A binder to this site on Faecalicoccus acylphosphatase faces a mixed chemical problem. A helix and its neighbouring strands present nonpolar side chains among many acidic ones, so covering the hydrophobic surface risks stripping water from charged groups. The binder examined here is a nanobody (VHH). All structures and outcomes below are model predictions, not experimental results.

Target sequence: MHFFNHHSQNMKSTSSSSIRKQIRFTGIVQGVGFRFLVQQLANQYHISGWVQNQWDGSVIAQLQGEPDAINKLIEKLYEDHYIQIDEMKQETIPIQMETGFRVRY

Starting nanobody: EVQLVESGGGLVQPGGSLTLSCAASGFTVSSNMMAWYRQAPGKKRELVAAITRSGFTKYMDSVKGRFTISRDNAKNSVYLQMNSLRAEDTAVYYCARFDRVTLSFGSWGQGTLVTVSS

Predicted complex (target, then binder):
Amino acid sequence: MHFFNHHSQNMKSTSSSSIRKQIRFTGIVQGVGFRFLVQQLANQYHISGWVQNQWDGSVIAQLQGEPDAINKLIEKLYEDHYIQIDEMKQETIPIQMETGFRVRY
Amino acid sequence: EVQLVESGGGLVQPGGSLTLSCAASGFTVSSNMMAWYRQAPGKKRELVAAITRSGFTKYMDSVKGRFTISRDNAKNSVYLQMNSLRAEDTAVYYCARFDRVTLSFGSWGQGTLVTVSS
Repeated sequence: MHFFNHHSQNMKSTSSSSIRKQIRFTGIVQGVGFRFLVQQLANQYHISGWVQNQWDGSVIAQLQGEPDAINKLIEKLYEDHYIQIDEMKQETIPIQMETGFRVRY
Repeated sequence: EVQLVESGGGLVQPGGSLTLSCAASGFTVSSNMMAWYRQAPGKKRELVAAITRSGFTKYMDSVKGRFTISRDNAKNSVYLQMNSLRAEDTAVYYCARFDRVTLSFGSWGQGTLVTVSS
């Protein structure tokens, strides 16, 4: 299901729909603790999904949760001392029956 | 509706300074993470500096100590002060907004060219 909280009710208040994003991060994102920071933040913000290093040096994450929680996670990645995100290539993907957050190898 | 207009680029000598400005409309700059990216001819676009909603600032290593990102909420603008410019800083500089709804850098200005040459 492809859903954005664009309606005025969702802008303000109480609950909003979960969404699922797939994001490819490029830059200085491997060998700098990126995957484990994403896992830590996902657990903290109740985001489910996974994160995985790619052979080309990028990292792919699938993040499922409240849009504001995902926004907070991404902002915290930018605040990290060693991580440098040069590009985020993202798409909204269907919600999956998934709990927890894992690093995939 | 959302617009980002960069200005302040130009030709400057090595060691010189420039201030880039990004005038925003259709949203409040302090309610969004904002960033400056640059792209030199034939190169990948790269993050130069970012300022998060909380005011935390981040810089790429090669510009730390030389560049400063800031914002002025009254003017709804973001700035990049560039000092001690080097030839490798030559690029088109883009202001970008991280959209809290789409969760992407989906809003970009047209860019402003900075050329550092003697």

Numbering runs sequentially along each chain and follows no antibody scheme. Residues belong to the nanobody unless marked as the target's. Each mutant is made from, and compared with, the best design so far, called the parent.

## Mutant 1: position 33

The change is M to F at position 33 in CDR1, where methionine rests against target E75 and Y78. Following this change, predicted binding is reduced. F33 meets the same two residues, and T52 and R53 gain contacts with target E75. A rigid ring may fit against the helix less comfortably than a flexible chain.

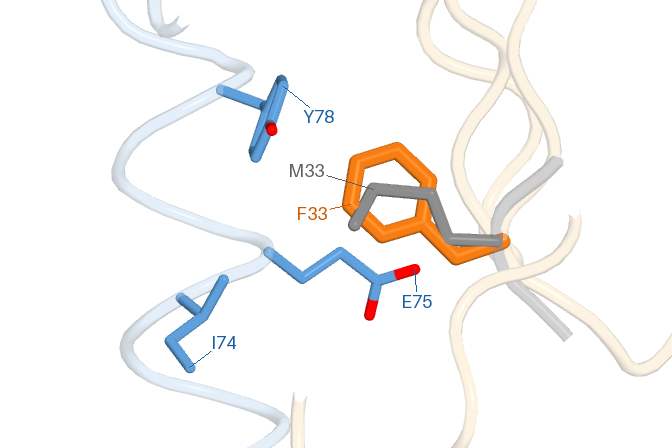
M to F at position 33, with the old side chain gray, the new one orange, and target I74, E75 and Y78 blue. Here and below, any dashes link polar atoms that lie close in one sampled model; only those that persist from model to model count as bonds in the text.

## Mutant 2: position 56

F to R at position 56 replaces a CDR2 ring that lies against target E79. The predicted affinity trails that of the parent by a wide margin. The model finds no reliable arrangement for the complex, so no contacts are available to explain the loss.

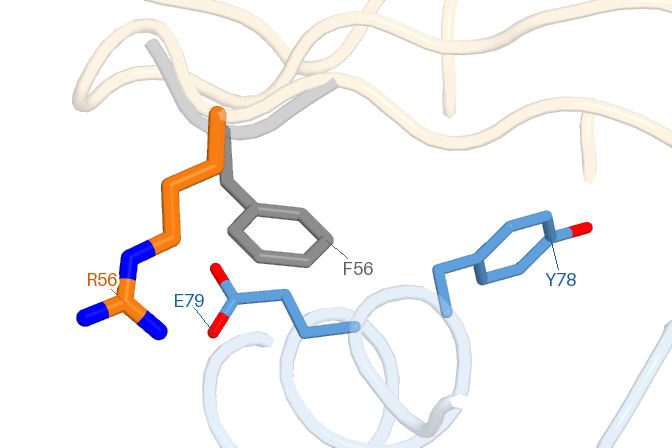
F to R at position 56, overlaid on the parent's pose, near target Y78 and E79.

## Mutant 3: position 52

T to I at position 52 alters a CDR2 residue that both touches and hydrogen bonds to target E79. The change is predicted to be roughly neutral for binding. I52 keeps the contact without the bond, and M33 loses touch with target E75. The hydrogen bond apparently contributes little net stability, and the parent is retained.

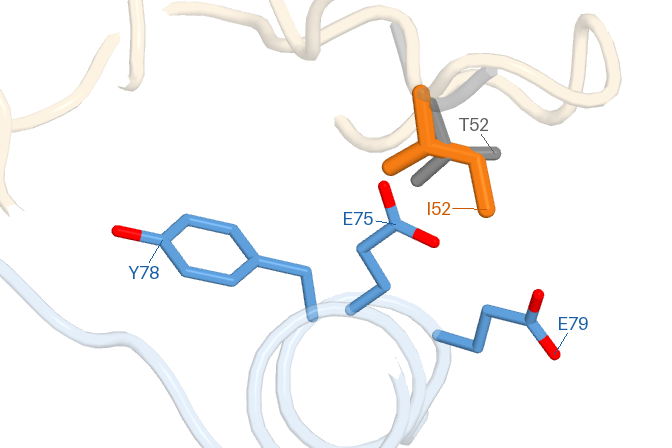
T to I at position 52, beside target E75, Y78 and E79.

## Mutant 4: position 100

R to S at position 100 replaces a CDR3 arginine that forms a salt bridge with target D68. Following this change, the modelled complex is far more stable. S100 only grazes target N71, while framework L47 gains contact with target Q84. Desolvating and immobilising the arginine may cost more than its salt bridge returns, although the contacts alone do not account for so large a gain. This mutant becomes the parent.

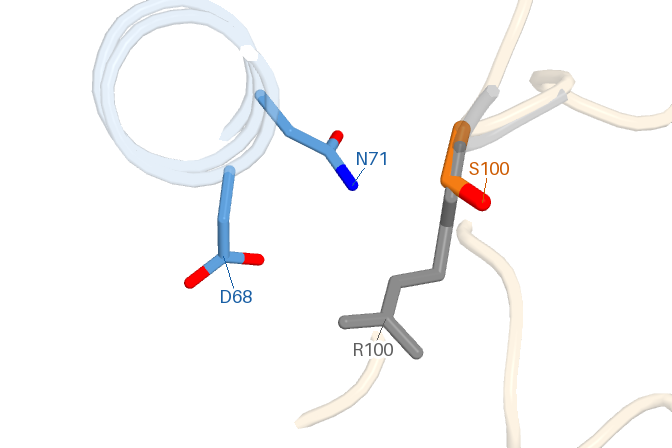
R to S at position 100, with target D68 and N71.

## Mutant 5: positions 53 and 105

R to S at position 53 is paired with F to W at position 105. R53 in CDR2 forms salt bridges with target D68 and E75, and F105 in CDR3 lies against target Y78 and M88. Following these changes, predicted binding is enhanced. S53 hydrogen bonds to target E75 through both backbone and side chain, and S100 settles against target N71. W105 contacts target Y78 and hydrogen bonds to it, as an indole can and a phenyl ring cannot. Either change could be responsible, and both are carried forward.

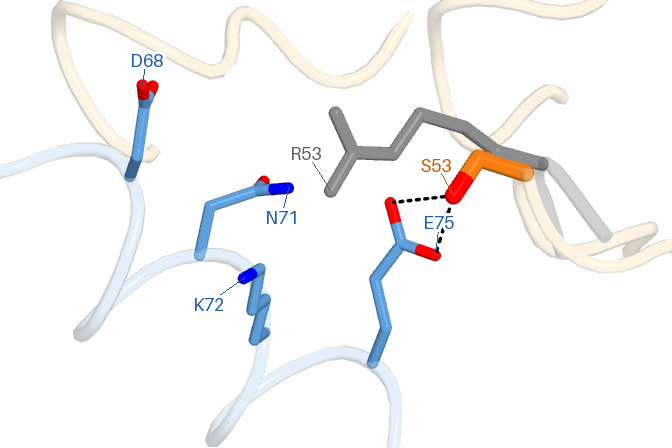
R to S at position 53, with target D68, N71, K72 and E75.

## Mutant 6: position 98

F to D at position 98 replaces a CDR3 ring seated on target I74 and M88. The computed affinity falls far short of the parent's, and the nanobody cannot be placed with confidence. The likely cause is the exchange of a hydrophobic contact for a carboxylate, which is costly to bury against nonpolar side chains.

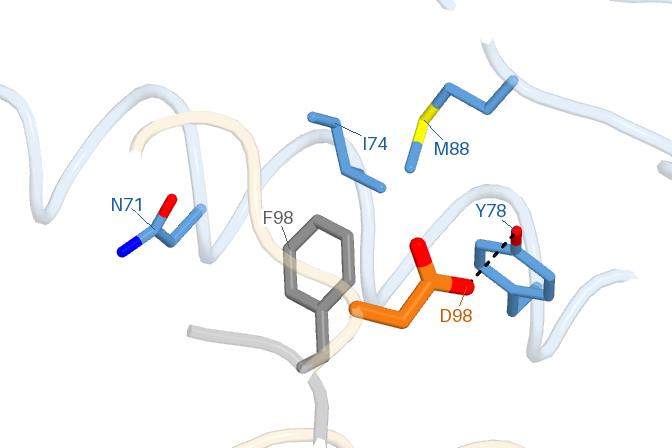
F to D at position 98, facing target N71, I74, Y78 and M88.

## Mutant 7: position 56

F to R at position 56 is now made in the parent carrying S53, S100 and W105, where F56 still touches target E79. Here the change is expected to be about neutral for binding, and it is not kept. R56 preserves the contact, perhaps through its aliphatic stem. The contrast with mutant 2 suggests that tolerance here depends on the rest of the interface.

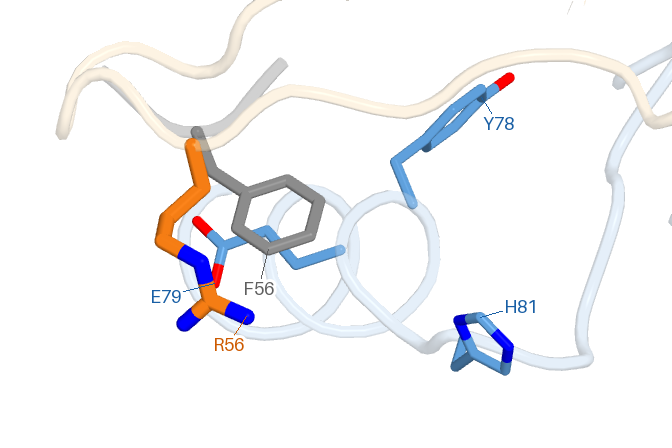
F to R at position 56, with target Y78, E79 and H81.

## Mutant 8: positions 102 and 103

T to N at position 102 accompanies L to I at position 103, both in CDR3. The T102 backbone hydrogen bonds to target K21, and L103 sits among target K21, I70, N71 and I74. The resulting complex is predicted to be about equally stable. N102 keeps the backbone bond, which needs no particular side chain, and I103 gives up only target I74. Both changes appear conservative, and the parent stands.

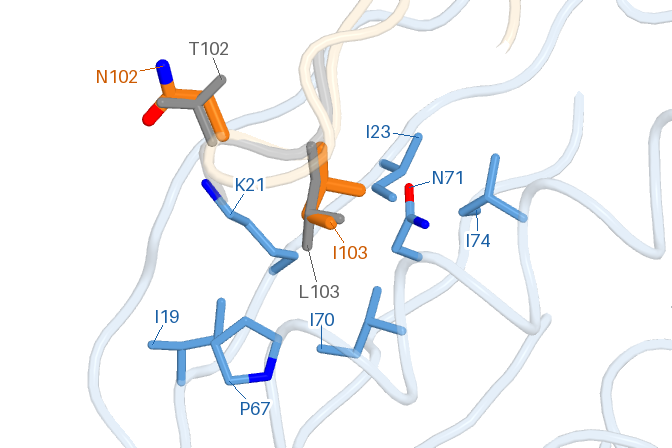
T to N at position 102 and L to I at position 103, near target K21, I70, N71 and I74.

## Mutant 9: positions 53 and 105

S to R at position 53 and W to P at position 105 replace residues that hydrogen bond to target E75 and Y78, respectively. Following these changes, predicted binding is greatly reduced, and no dependable pose emerges. Earlier parents accommodate R53, so suspicion falls on proline, which removes the aromatic surface and constrains the CDR3 backbone. Its effect is not isolated, however.

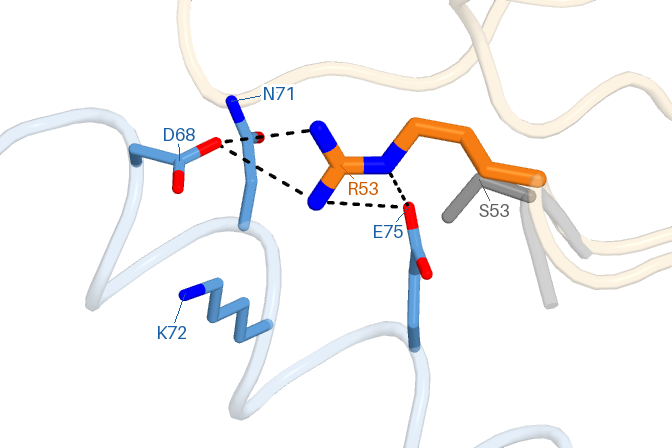
S to R at position 53, with target D68, N71, K72 and E75.

## Mutant 10: positions 33 and 53

M to Q at position 33 is combined with S to G at position 53. M33 contacts target E75 and Y78, while S53 hydrogen bonds to target E75. The modelled affinity lies far below that of the parent, and the binding geometry is uncertain. A polar amide may suit the target Y78 ring poorly, or glycine may loosen CDR2; this pair cannot distinguish the two.

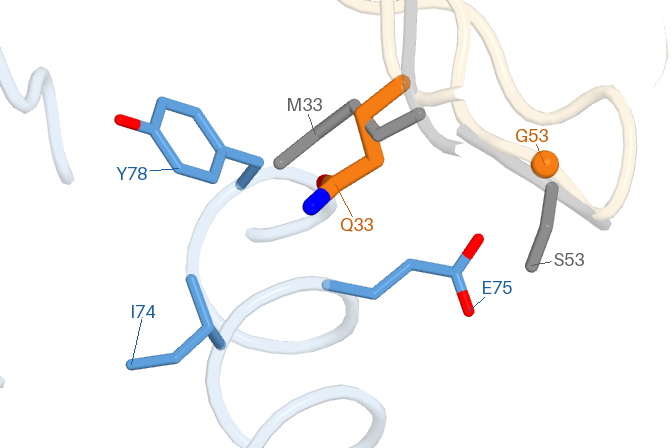
M to Q at position 33 and S to G at position 53, near target I74, E75 and Y78.

## Mutant 11: positions 103 and 105

The changes are L to I at position 103 and W to V at position 105. L103 contacts target K21, I70, N71 and I74, and W105 engages target Y78. The pair is predicted to be strongly detrimental to binding. Neither new residue holds a consistent contact, and T102 and S104 let go of target K21 and Q90, although K58 gains a bond to the target Y78 backbone. Since I103 is tolerated in mutant 8, loss of the large ring plausibly dislodges this stretch of CDR3.

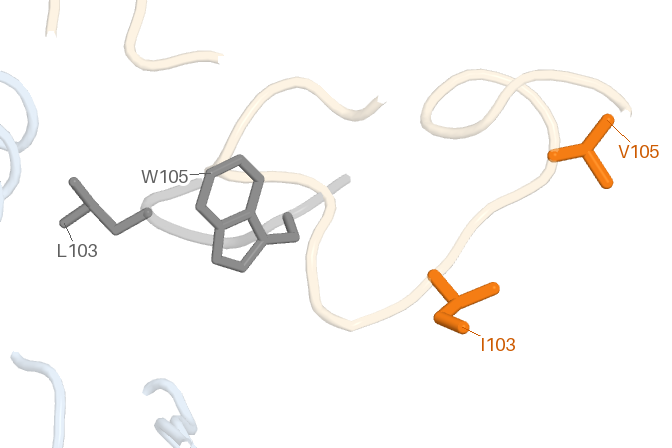
L to I at position 103 and W to V at position 105, with the parent overlaid on the new pose and no target residue near enough to draw.

## Mutant 12: positions 56 and 100

F to R at position 56 joins S to N at position 100. The original residues touch target E79 and N71, respectively. Following these changes, the modelled complex is about as stable as before. Each replacement keeps its predecessor's contact, suggesting that position 100 does not specifically require serine. Neither is carried forward.

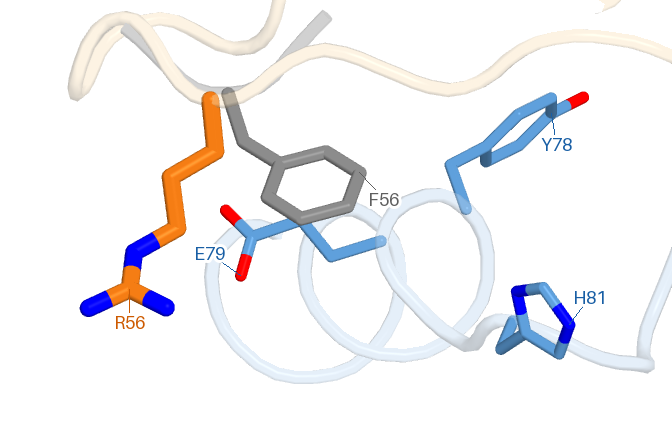
F to R at position 56, beside target Y78, E79 and H81.

## Mutant 13: positions 53 and 56

S to R at position 53 is made with F to R at position 56. S53 hydrogen bonds to target E75, and F56 rests on target E79. Following these changes, predicted binding is essentially unaltered, and the parent is retained. R53 forms salt bridges with target D68 and E75, and R56 forms one with target E79 while approaching the like-charged target K76. Meanwhile, S54 loses its bond to target E79 and S100 its contact with target N71. These losses, with repulsion and desolvation, may offset the new ion pairs.

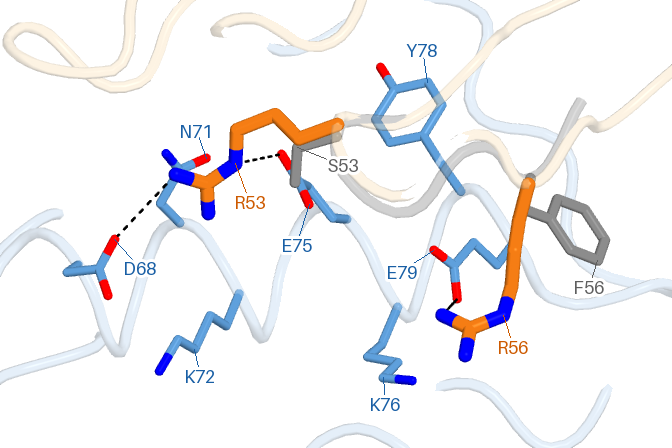
S to R at position 53 and F to R at position 56, with target D68, E75, K76 and E79.

## Mutant 14: position 103

L to T at position 103 shortens the side chain lying among target K21, I70, N71 and I74. The predicted affinity trails that of the parent. T103 reaches only target K21, and S104 loses contact with target Q90. Threonine is probably too short to span the gap to the helix, and new backbone bonds from S100 and T102 do not appear to compensate.

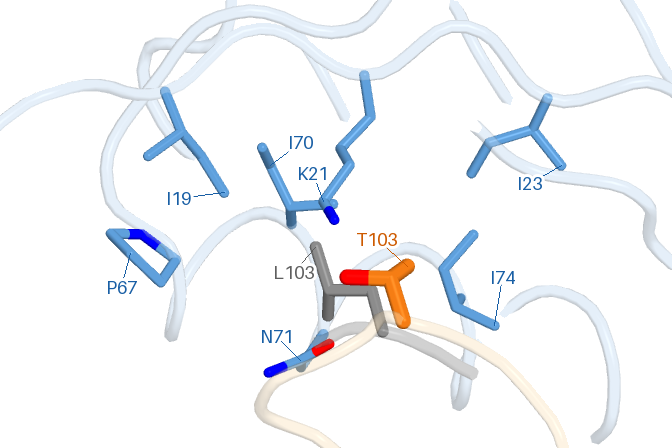
L to T at position 103, among target K21, I70, N71 and I74.

## Mutant 15: positions 58 and 103

K to N at position 58 is paired with L to Q at position 103. K58 in CDR2 hydrogen bonds to the backbone of target D80 and I83, and L103 contacts target K21, I70, N71 and I74. The pair is predicted to be beneficial for binding. N58 bonds to the backbone of target Y78, E79 and D80. Q103 stays against target K21 and I74 and hydrogen bonds to target N71, with which S100 trades packing for a backbone bond. Both amides seem well matched to nearby polar groups, but their contributions cannot be separated. Both enter the parent.

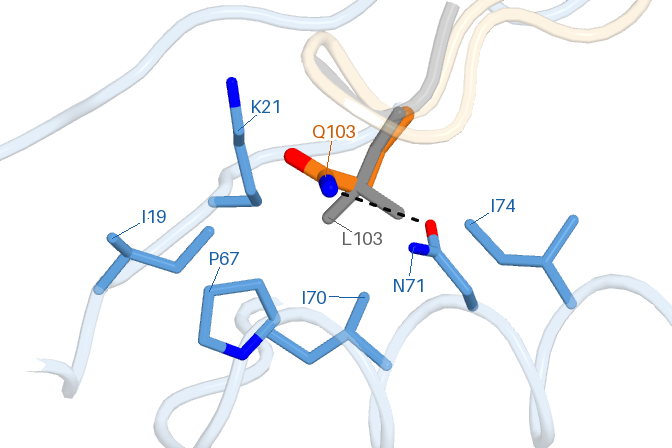
L to Q at position 103, among target K21, I70, N71 and I74.

## Mutant 16: positions 58 and 98

N to V at position 58 accompanies F to D at position 98. N58 bonds to the target backbone from Y78 to D80, and F98 covers target I74 and M88. Following these changes, the computed complex is far less stable and has no well-defined pose. D98 alone is damaging in mutant 6 and could explain this result, so the cost of valine remains unknown.

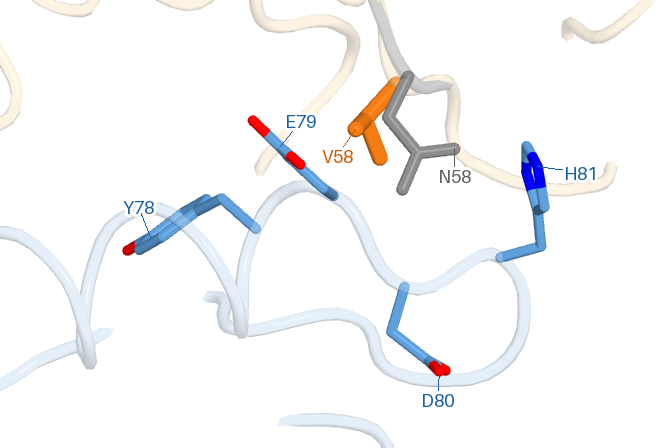
N to V at position 58, overlaid on the parent's pose, near target Y78, E79, D80 and H81.

## Mutant 17: positions 52 and 100

T to V at position 52 is combined with S to Y at position 100. T52 hydrogen bonds to target E79, and the S100 backbone to target N71. With both changes, predicted binding is much the same, and neither is kept. V52 still touches target E79, but the bonds to it from positions 52 and 54 disappear. Y100 retains the backbone bond, lies against target N71 and E75, and hydrogen bonds to the latter. Gains and losses may cancel, or both may be small.

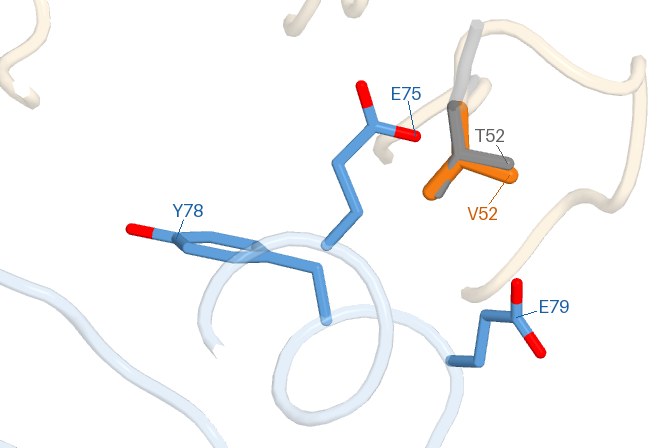
T to V at position 52, beside target E75, Y78 and E79.

## Mutant 18: position 33

M to Y at position 33 replaces the methionine lying against target E75 and Y78. The expected affinity trails the parent's by a large margin, and the model settles on no trustworthy pose. As in mutant 1, a ring probably fits poorly, and the hydroxyl may add crowding or a desolvation cost.

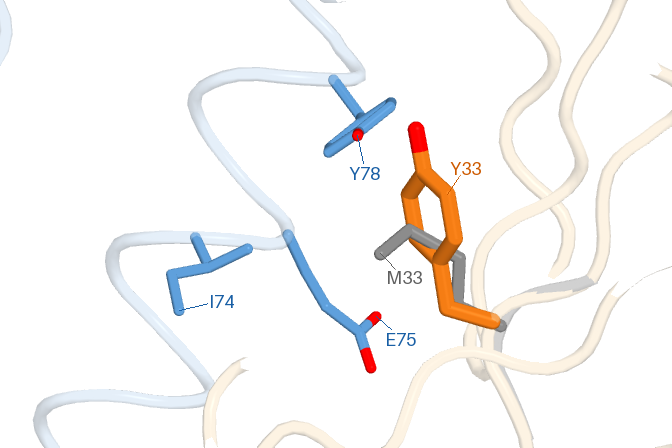
M to Y at position 33, overlaid on the parent's pose, near target I74, E75 and Y78.

## The resulting design

Mutant 15 is the best design overall and is predicted to bind far better than the starting nanobody. It differs from the start by S53, N58, S100, Q103 and W105.

Final sequence: EVQLVESGGGLVQPGGSLTLSCAASGFTVSSNMMAWYRQAPGKKRELVAAITSSGFTNYMDSVKGRFTISRDNAKNSVYLQMNSLRAEDTAVYYCARFDSVTQSWGSWGQGTLVTVSS

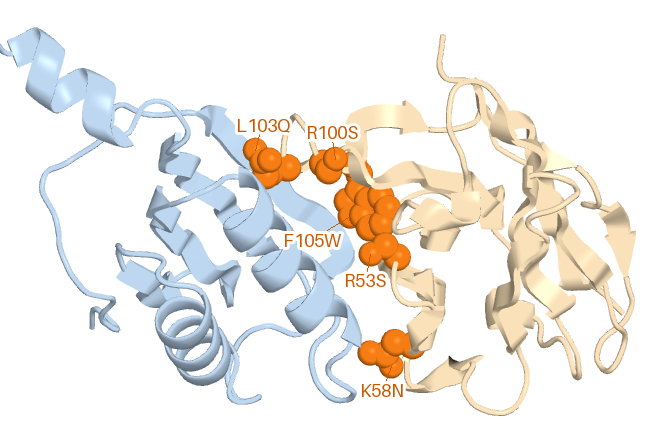
The whole final complex, with the target pale blue, the nanobody pale orange, and side chains that differ from the start as orange spheres.

The predictions favor a nonpolar core over target I74, Y78 and M88, made of flexible methionine at position 33, phenylalanine at 98 and a large aromatic residue at 105. Framework Y37 and L47 also contact target Y78 and D86, although neither is varied here.

Around this core, they favor neutral hydrogen-bonding groups. N58 meets the target backbone, and Q103 is long enough to reach from target K21 to the helix, though the two are supported only as a pair. Position 100 fares much better with serine than with arginine, and accepts asparagine or tyrosine in the combinations tried. Positions 52, 53 and 102 allow some variation, as does 56 in the later background.

The choices to avoid, by these predictions, are a ring at 33, aspartate at 98, arginine at 100, a short side chain at 103 and, probably, a small nonaromatic residue at 105. Although the site is acidic, additional salt bridges bring no predicted advantage in this series.